Side-chain swaps in a minibinder against phosphoserine phosphatase 2

The target was bacterial phosphoserine phosphatase 2. Its site combined aromatic and aliphatic side chains on helices with exposed loop backbone and several charged groups.

Target sequence: MKHTLILIRHGQVHEKYQGICYGASDIELSELGQKQSTKVAEQVGKYLIDAIYHSDLKRTSFMAKLLATKSNAKIITDIRLRERNFGTWELKKWDSIYAENGNQINGLFENPESFAPPNGETTYAFRNRIMSWYEDIPEEGIFAVIAHGGTIAALLGTLKKLPVKQWLDLIPEYGKYVIYNNCMEI

Starting 66-residue minibinder: MEDLEEYMKRFERLPPRHDDEFKEKYEKFKELEKKLKDGGDDDDSREEEEEEARKILMMLLLELMQ

Backbone model:
């Protein structure tokens, strides 16, 4: 496989969702998030991009449209790129989730196969759908992938064969990107 | 406790990313971390501060993952 992924995190979300678990909920960007998206679309639009993938949520769709105007690449929407589904925790404050669940929340990192929020995804179920997407994309080309902090962490962490507890180090800032080349030589 | 120290090392490597609320929690976490490193002989007070630090750290880590 000889492809390059430009992994782009969406811009900052609207201020009313700060401190809120939003996961797969379709929330909007802040004004700063829109500016971040415009800036990164200009930067990434200078690459010769074969396709633009995004998760279909408003916060990724905004940047996908901007990037498409700056490149000659088609947009491909795939829900497998969505942020983790946090189930019944979504749209609650993290403070409240922690107050109700305590240290059980550690299961997202310590029990990645078995622990999930009610109606949500385990860490491995989340990873598995992202990797299903990765296995379906072309083996060659340059692809922009507009996604979320958790999605990028799970994808890169899996490709680099890192334990779940190390995935957080891989997350770019809002409206920033990292490049992954799958040039593995044995 | 062992998980807390591991997460503290990783969190220190992550750049600040979010608004004033995230930054406020981050500063509160750093204040508690300093108290815990300065040490004391009061195990009960220390345990409460460790639990509060763990709560704040976990919330910050989860915020970063979305």
């Amino acid at each position: 496989m000889k492809h390059t992924l430009i992994l782009i995190r969406h811009g900052q979300v609207h201020e009313k969702y700060q401190g809120i678990c939003y996961g797969a909920s379709d929330i909007e960007l802040s004004e700063l998030g829109q500016k971040q998206s415009t800036k990164v679309a200009e930067q990434v639009g200078k690459y010769l991009i074969d396709a633009i993938y995004h998760s279909d949520l408003k916060r990724t769709s905004f940047m996908a449209k901007l990037l498409a105007t700056k490149s000659n690449a088609k947009i491909i929407t795939d829900i497998r790129l969505r942020e983790r589904n946090f189930g019944t925790w979504e749209l609650k404050k993290w403070d409240s989730i922690y107050a109700e669940n305590g240290n059980q929340i550690n299961g997202l990192f310590e029990n990645p196969e078995s622990f999930a929020p009610p109606n949500g995804e385990t860490t491995y179920a989340f990873r598995n759908r992202i990797m299903s997407w990765y296995e379906d994309i072309p083996e060659e080309g340059i692809f922009a992938v507009i996604a979320h902090g958790g999605t990028i962490a799970a994808l890169l962490g899996t490709l680099k064969k890192l334990p779940v507890k190390q995935w957080l180090d891989l997350i770019p800032e809002y409206g920033k990107y990292v490049i992954y080349n799958n040039c593995m030589e044995i | 406790m062992e998980d807390l120290e591991e997460y503290m090392k990783r969190f220190e490597r992550l750049p600040p990313r979010h608004d004033d609320e995230f930054k406020e929690k981050y500063e509160k976490f750093k204040e508690l971390e300093k108290k815990l490193k300065d040490g004391g002989d009061d195990d009960d007070s220390r345990e409460e501060e460790e639990e509060e630090a763990r709560k704040i750290l976990m919330m910050l880590l989860l915020e970063l993952m979305q």

In the starting model, the binder's third helix lay against target Trp94, Tyr98, Ile105, Phe109 and Leu168. Structures and outcomes alike came from computation, and none was measured. Each trial swapped binder residues in the current lead, the best design up to that point.

Trial 1 combined Leu62→Ser and Leu64→Trp in the third helix, and predicted affinity was essentially unchanged. Serine kept contact with target Trp94 but lost Ile105 and Phe109, while tryptophan added packing against target Arg9, Ile171, Pro172 and Glu173. Loss and gain may have cancelled. Neither swap was kept.

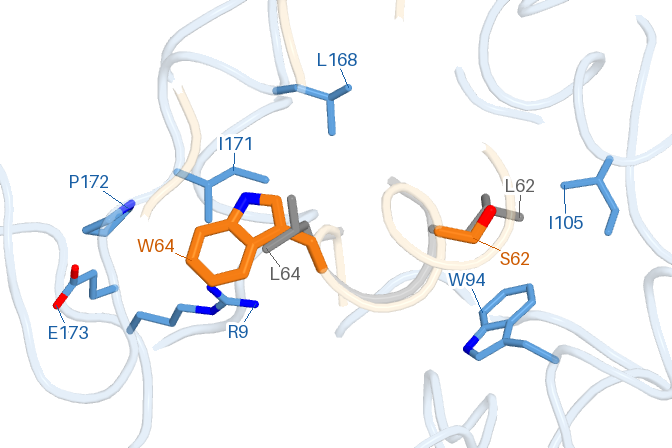
Leu62→Ser and Leu64→Trp, with old side chains gray, new ones orange and target residues, including Arg9, Trp94 and Ile171, blue. Here and below, any dashes link polar atoms that lie close in one sampled model; some don't hold up in repeat predictions, and the text doesn't count them.

Trial 2 paired Arg13→Gln in the first helix with Leu62→Ala; the predicted effect was neutral, and the current lead stood. Uncharged glutamine gave up a salt bridge to target Asp169. Alanine lost target Ile105 but still reached Trp94 and Phe109, which may explain why so small a residue was tolerated.

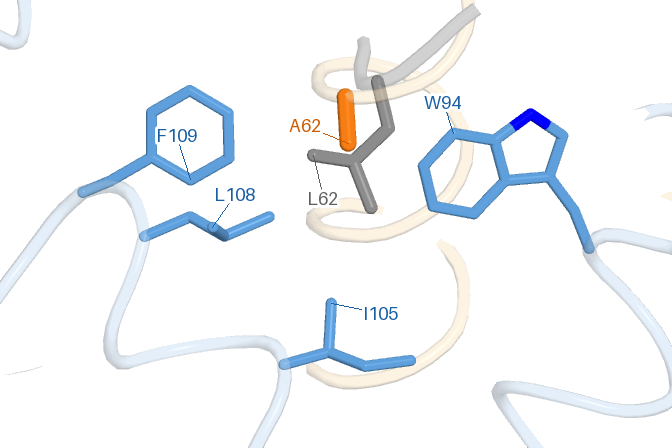
Leu62→Ala beside target Trp94, Ile105 and Phe109.

Met59→Ile, in the third helix, was favored by the calculation in trial 3 and carried forward. Methionine had touched target Trp94, Asp95 and Tyr98, whereas isoleucine touched only Trp94 and Asp95. A stiffer side chain may lose less freedom on binding, but the contacts alone did not explain the gain.

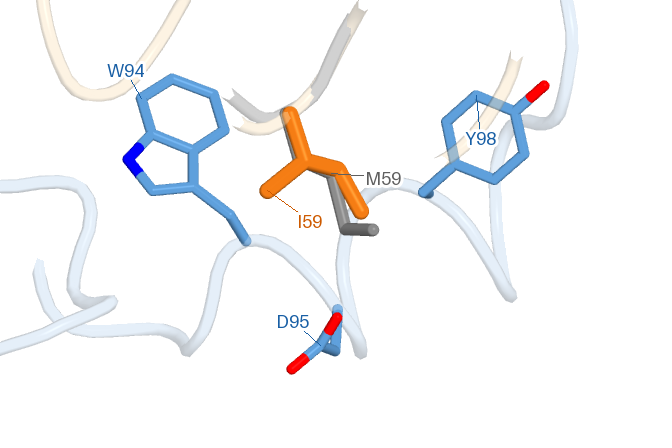
Met59→Ile with target Trp94, Asp95 and Tyr98.

Trial 4 introduced Arg13→Lys and Gln66→Arg, and predicted affinity was far lower. Binder Arg13 had paired with target Asp169. The binder's terminal Gln66 had hydrogen-bonded to the backbone of target Ile20 and Tyr22 and rested against Tyr22, Glu83 and Trp94. The variant could not be placed reliably, leaving its contacts unknown, and it was dropped.

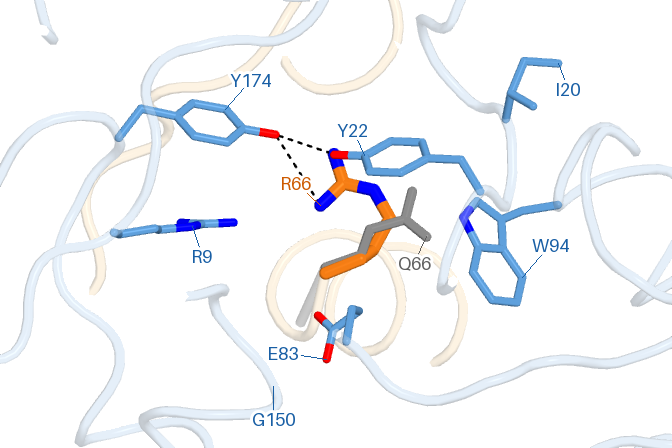
Gln66→Arg with target Ile20, Tyr22, Glu83 and Trp94.

Trial 5 made Gln66→Arg alone, and the modelled interaction again became much weaker, with no dependable binding geometry. This swap was therefore sufficient for a large loss and was discarded. Longer, charged arginine probably could not reproduce the fit of glutamine's amide against the target backbone.

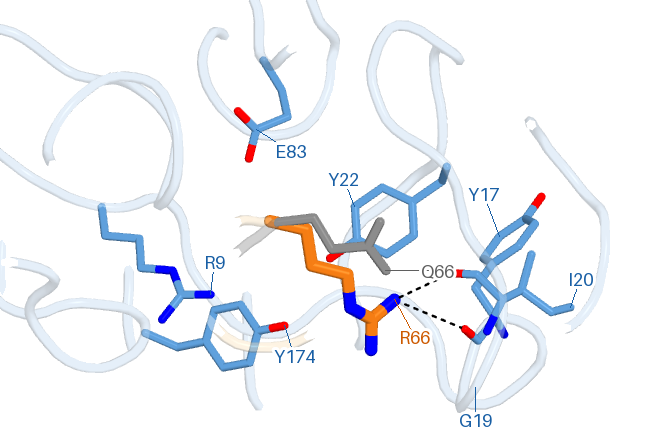
Gln66→Arg with target Arg9, Ile20, Tyr22 and Glu83.

In trial 6, Glu63→Ser in the third helix had a negative predicted effect and was not kept. Glutamate had lain against target Trp94, while serine only grazed Trp94 and Tyr174. The position seemed to need enough length to cover the indole ring.

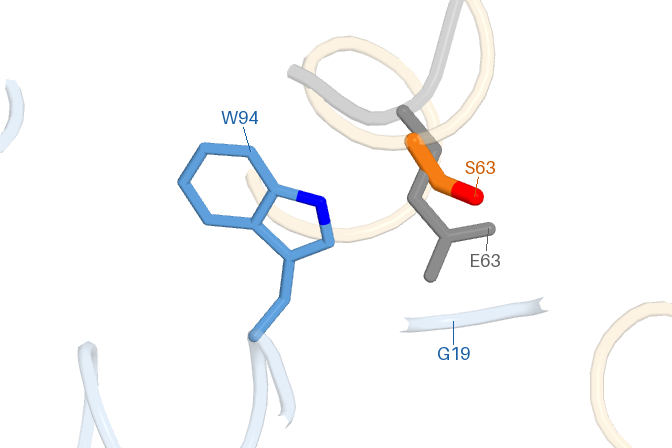
Glu63→Ser near target Gly19 and Trp94.

Lys25→Leu in the second helix and Met58→Leu in the third left predicted affinity about level in trial 7, so the current lead remained. Position 25 lost its salt bridge to target Asp95, though binder Lys55 formed one instead, perhaps compensating. Position 58 kept target Ile105 and exchanged Asn106 and Phe109 for Tyr98.

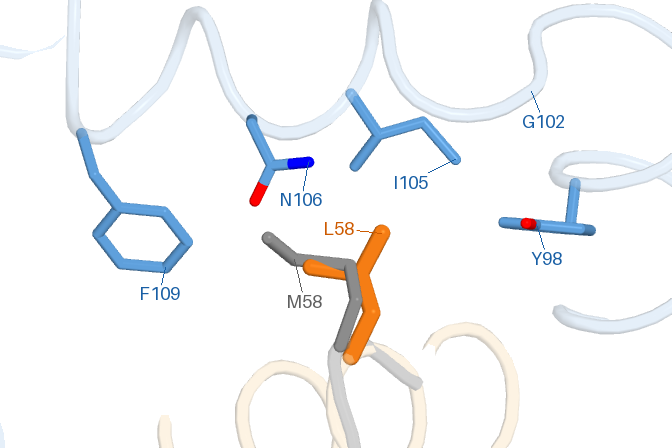
Met58→Leu among target Tyr98, Ile105, Asn106 and Phe109.

Trial 8, Leu62→Ile, was disfavored by the calculation and set aside. Leucine had contacted target Trp94 and Phe109, and isoleucine added Ile105 and Leu108, so lost packing was not an evident cause. Since smaller residues had been tolerated here in paired swaps, branching next to the helix backbone may have been the difficulty.

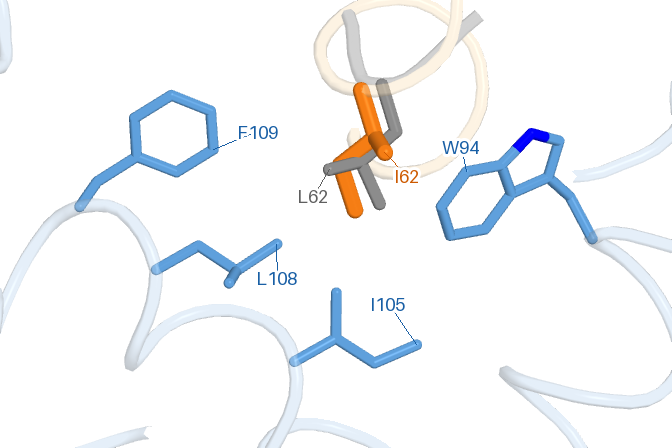
Leu62→Ile with target Trp94, Ile105, Leu108 and Phe109.

Trial 9 joined Glu2→Phe, near the binder's amino terminus, with Met58→Leu. The pair was expected to enhance affinity and entered the current lead. Glutamate had lacked a stable partner, whereas phenylalanine lay against target Asn106 and made a backbone hydrogen bond to Glu110. Binder Leu58 again met target Tyr98 and Ile105. Trial 7 hinted that phenylalanine mattered more, but neither swap was tested alone.

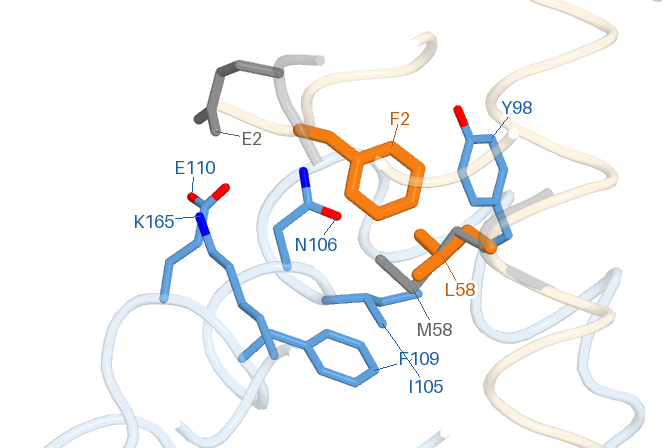
Glu2→Phe and Met58→Leu with target Tyr98, Ile105, Asn106 and Glu110.

With Glu63→Met in trial 10, the modelled interaction hardly changed, and glutamate stayed. Methionine preserved the contact with target Trp94 and added Gly19. Together with the serine result, this suggested that reach mattered more than charge here.

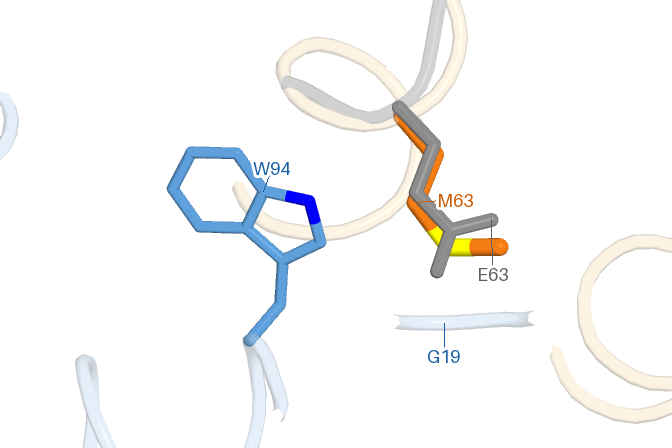
Glu63→Met beside target Gly19 and Trp94.

Trial 11 made Phe29→Leu in the second helix; predicted affinity was much higher, and the swap was kept. Neither residue had a consistent target contact, so direct packing did not explain it. Binder His18 gained a backbone hydrogen bond to target Gln12 and contact with target Leu32, suggesting that altered packing within the binder repositioned its loop.

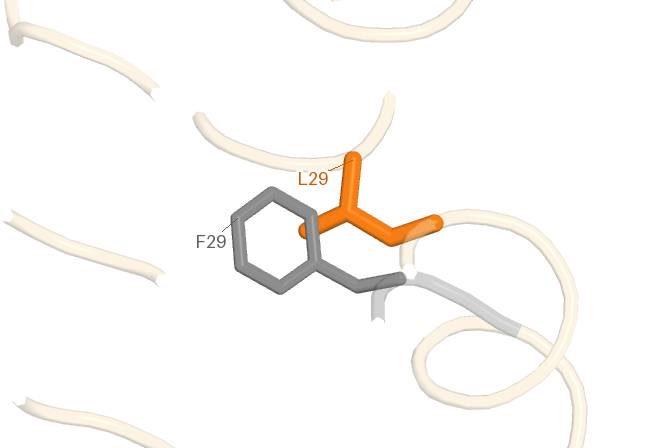
Phe29→Leu, with no target residue near enough to draw.

Trial 12 combined Arg17→Ile in that loop with Leu64→Ile. The calculation showed no real preference, and neither was retained. Position 17 traded a salt bridge with target Glu173 for packing against Tyr174, possibly an even exchange. Position 64 kept its hydrogen bond to target Arg9, which used the binder's backbone.

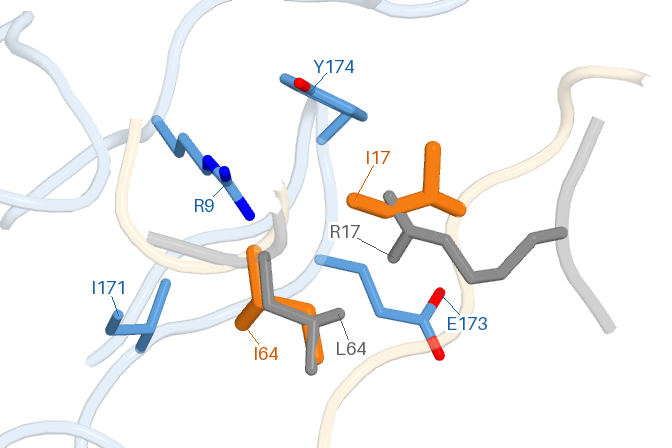
Arg17→Ile and Leu64→Ile with target Arg9, Glu173 and Tyr174.

In trial 13, the loop swaps Leu14→Phe and Arg17→Lys had a positive predicted effect, and both were adopted. Leucine had only brushed target Glu173, and phenylalanine found no lasting partner. Lysine replaced arginine's salt bridge to Glu173 with a backbone hydrogen bond. Nearby, binder His18 gained packing and a hydrogen bond with target Tyr174, and binder Asp19 met target Gln12. The loop may have settled better, though the credit could not be divided.

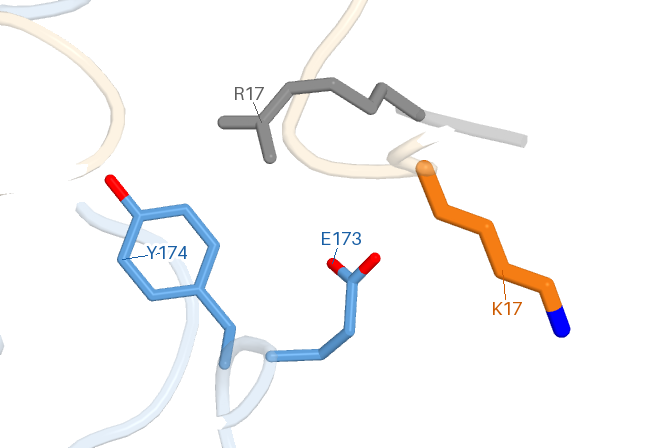
Arg17→Lys beside target Glu173 and Tyr174.

Trial 14 made Arg10→Lys in the first helix and Asp20→Ala in the second, a pair that was expected to reduce affinity and was rejected. Lysine preserved the salt bridge to target Asp169, and position 20 remained at the fringe of target Gln18. The cost may have been indirect, as binder His18 lost target Tyr174 and binder Asp19 lost target Gln12.

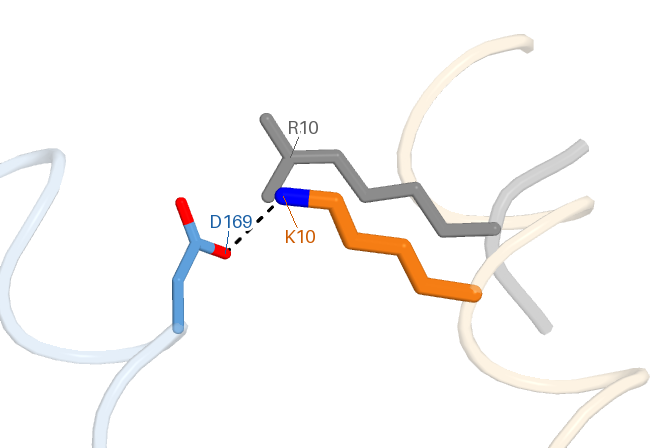
Arg10→Lys with target Asp169.

Phe11→Leu in the first helix and Leu64→Ala made little difference to predicted affinity in trial 15 and were not carried forward. Position 11 went from no persistent contact to skimming target Leu168, and alanine retained the backbone bond to target Arg9. New hydrogen bonds from binder Tyr7 and Arg13 may have offset those lost by binder His18.

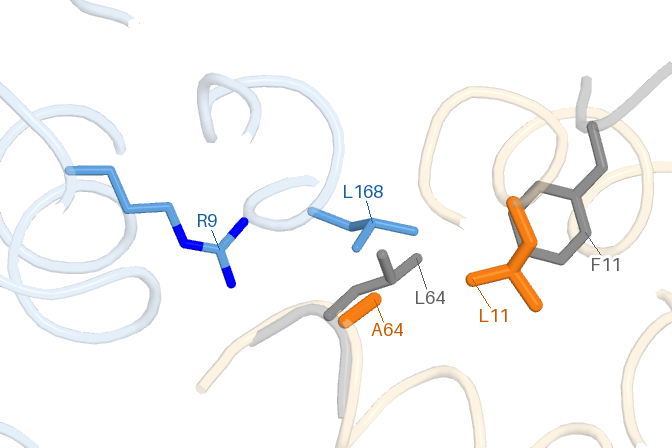
Phe11→Leu and Leu64→Ala with target Arg9 and Leu168.

Trial 16 tested Glu21→Ile in the second helix, and the modelled interaction got weaker. The swap removed a negative charge near target Asp95 and kept contact with Gln18, but lost Gly19. The binder loop's contacts with target Gln12 also disappeared, as did the bridge from binder Lys55 to Asp95. These losses probably outweighed any relief of repulsion, and glutamate stayed.

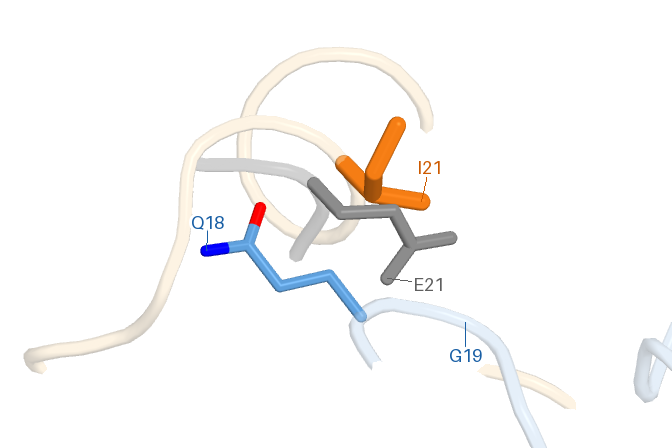
Glu21→Ile near target Gln18 and Gly19.

The best design came from trial 13 and carried Glu2→Phe, Leu14→Phe, Arg17→Lys, Phe29→Leu, Met58→Leu and Met59→Ile. Its interface was modelled with confidence, and its predicted affinity was far higher than that of the starting design.

Final sequence: MFDLEEYMKRFERFPPKHDDEFKEKYEKLKELEKKLKDGGDDDDSREEEEEEARKILLILLLELMQ

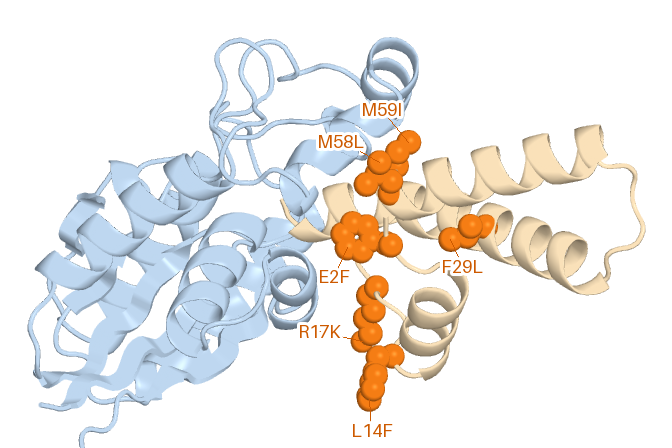
The final complex, with the target pale blue, the binder pale orange and side chains that differ from the start as orange spheres.

Against this target, the predictions favored a helix presenting nonpolar Leu58, Ile59, Leu62 and Met65 to target Trp94, Tyr98, Ile105, Phe109 and Leu168. They also favored a long side chain at binder position 63 and a terminal glutamine bonded to the target backbone. Position 64 bonded through its own backbone and accepted varied sizes in paired swaps.

Around that core, the preferred binder had Phe2 against target Phe109, Lys165 and Leu168, and basic residues facing target Asp95 and Asp169. It also had leucine at position 29, away from the interface, and a Lys17–His18–Asp19 loop engaging target Gln12, Glu173 and Tyr174. The calculations argued against arginine at binder position 66, serine at 63, isoleucine at 62 or 21, and Lys10 combined with Ala20.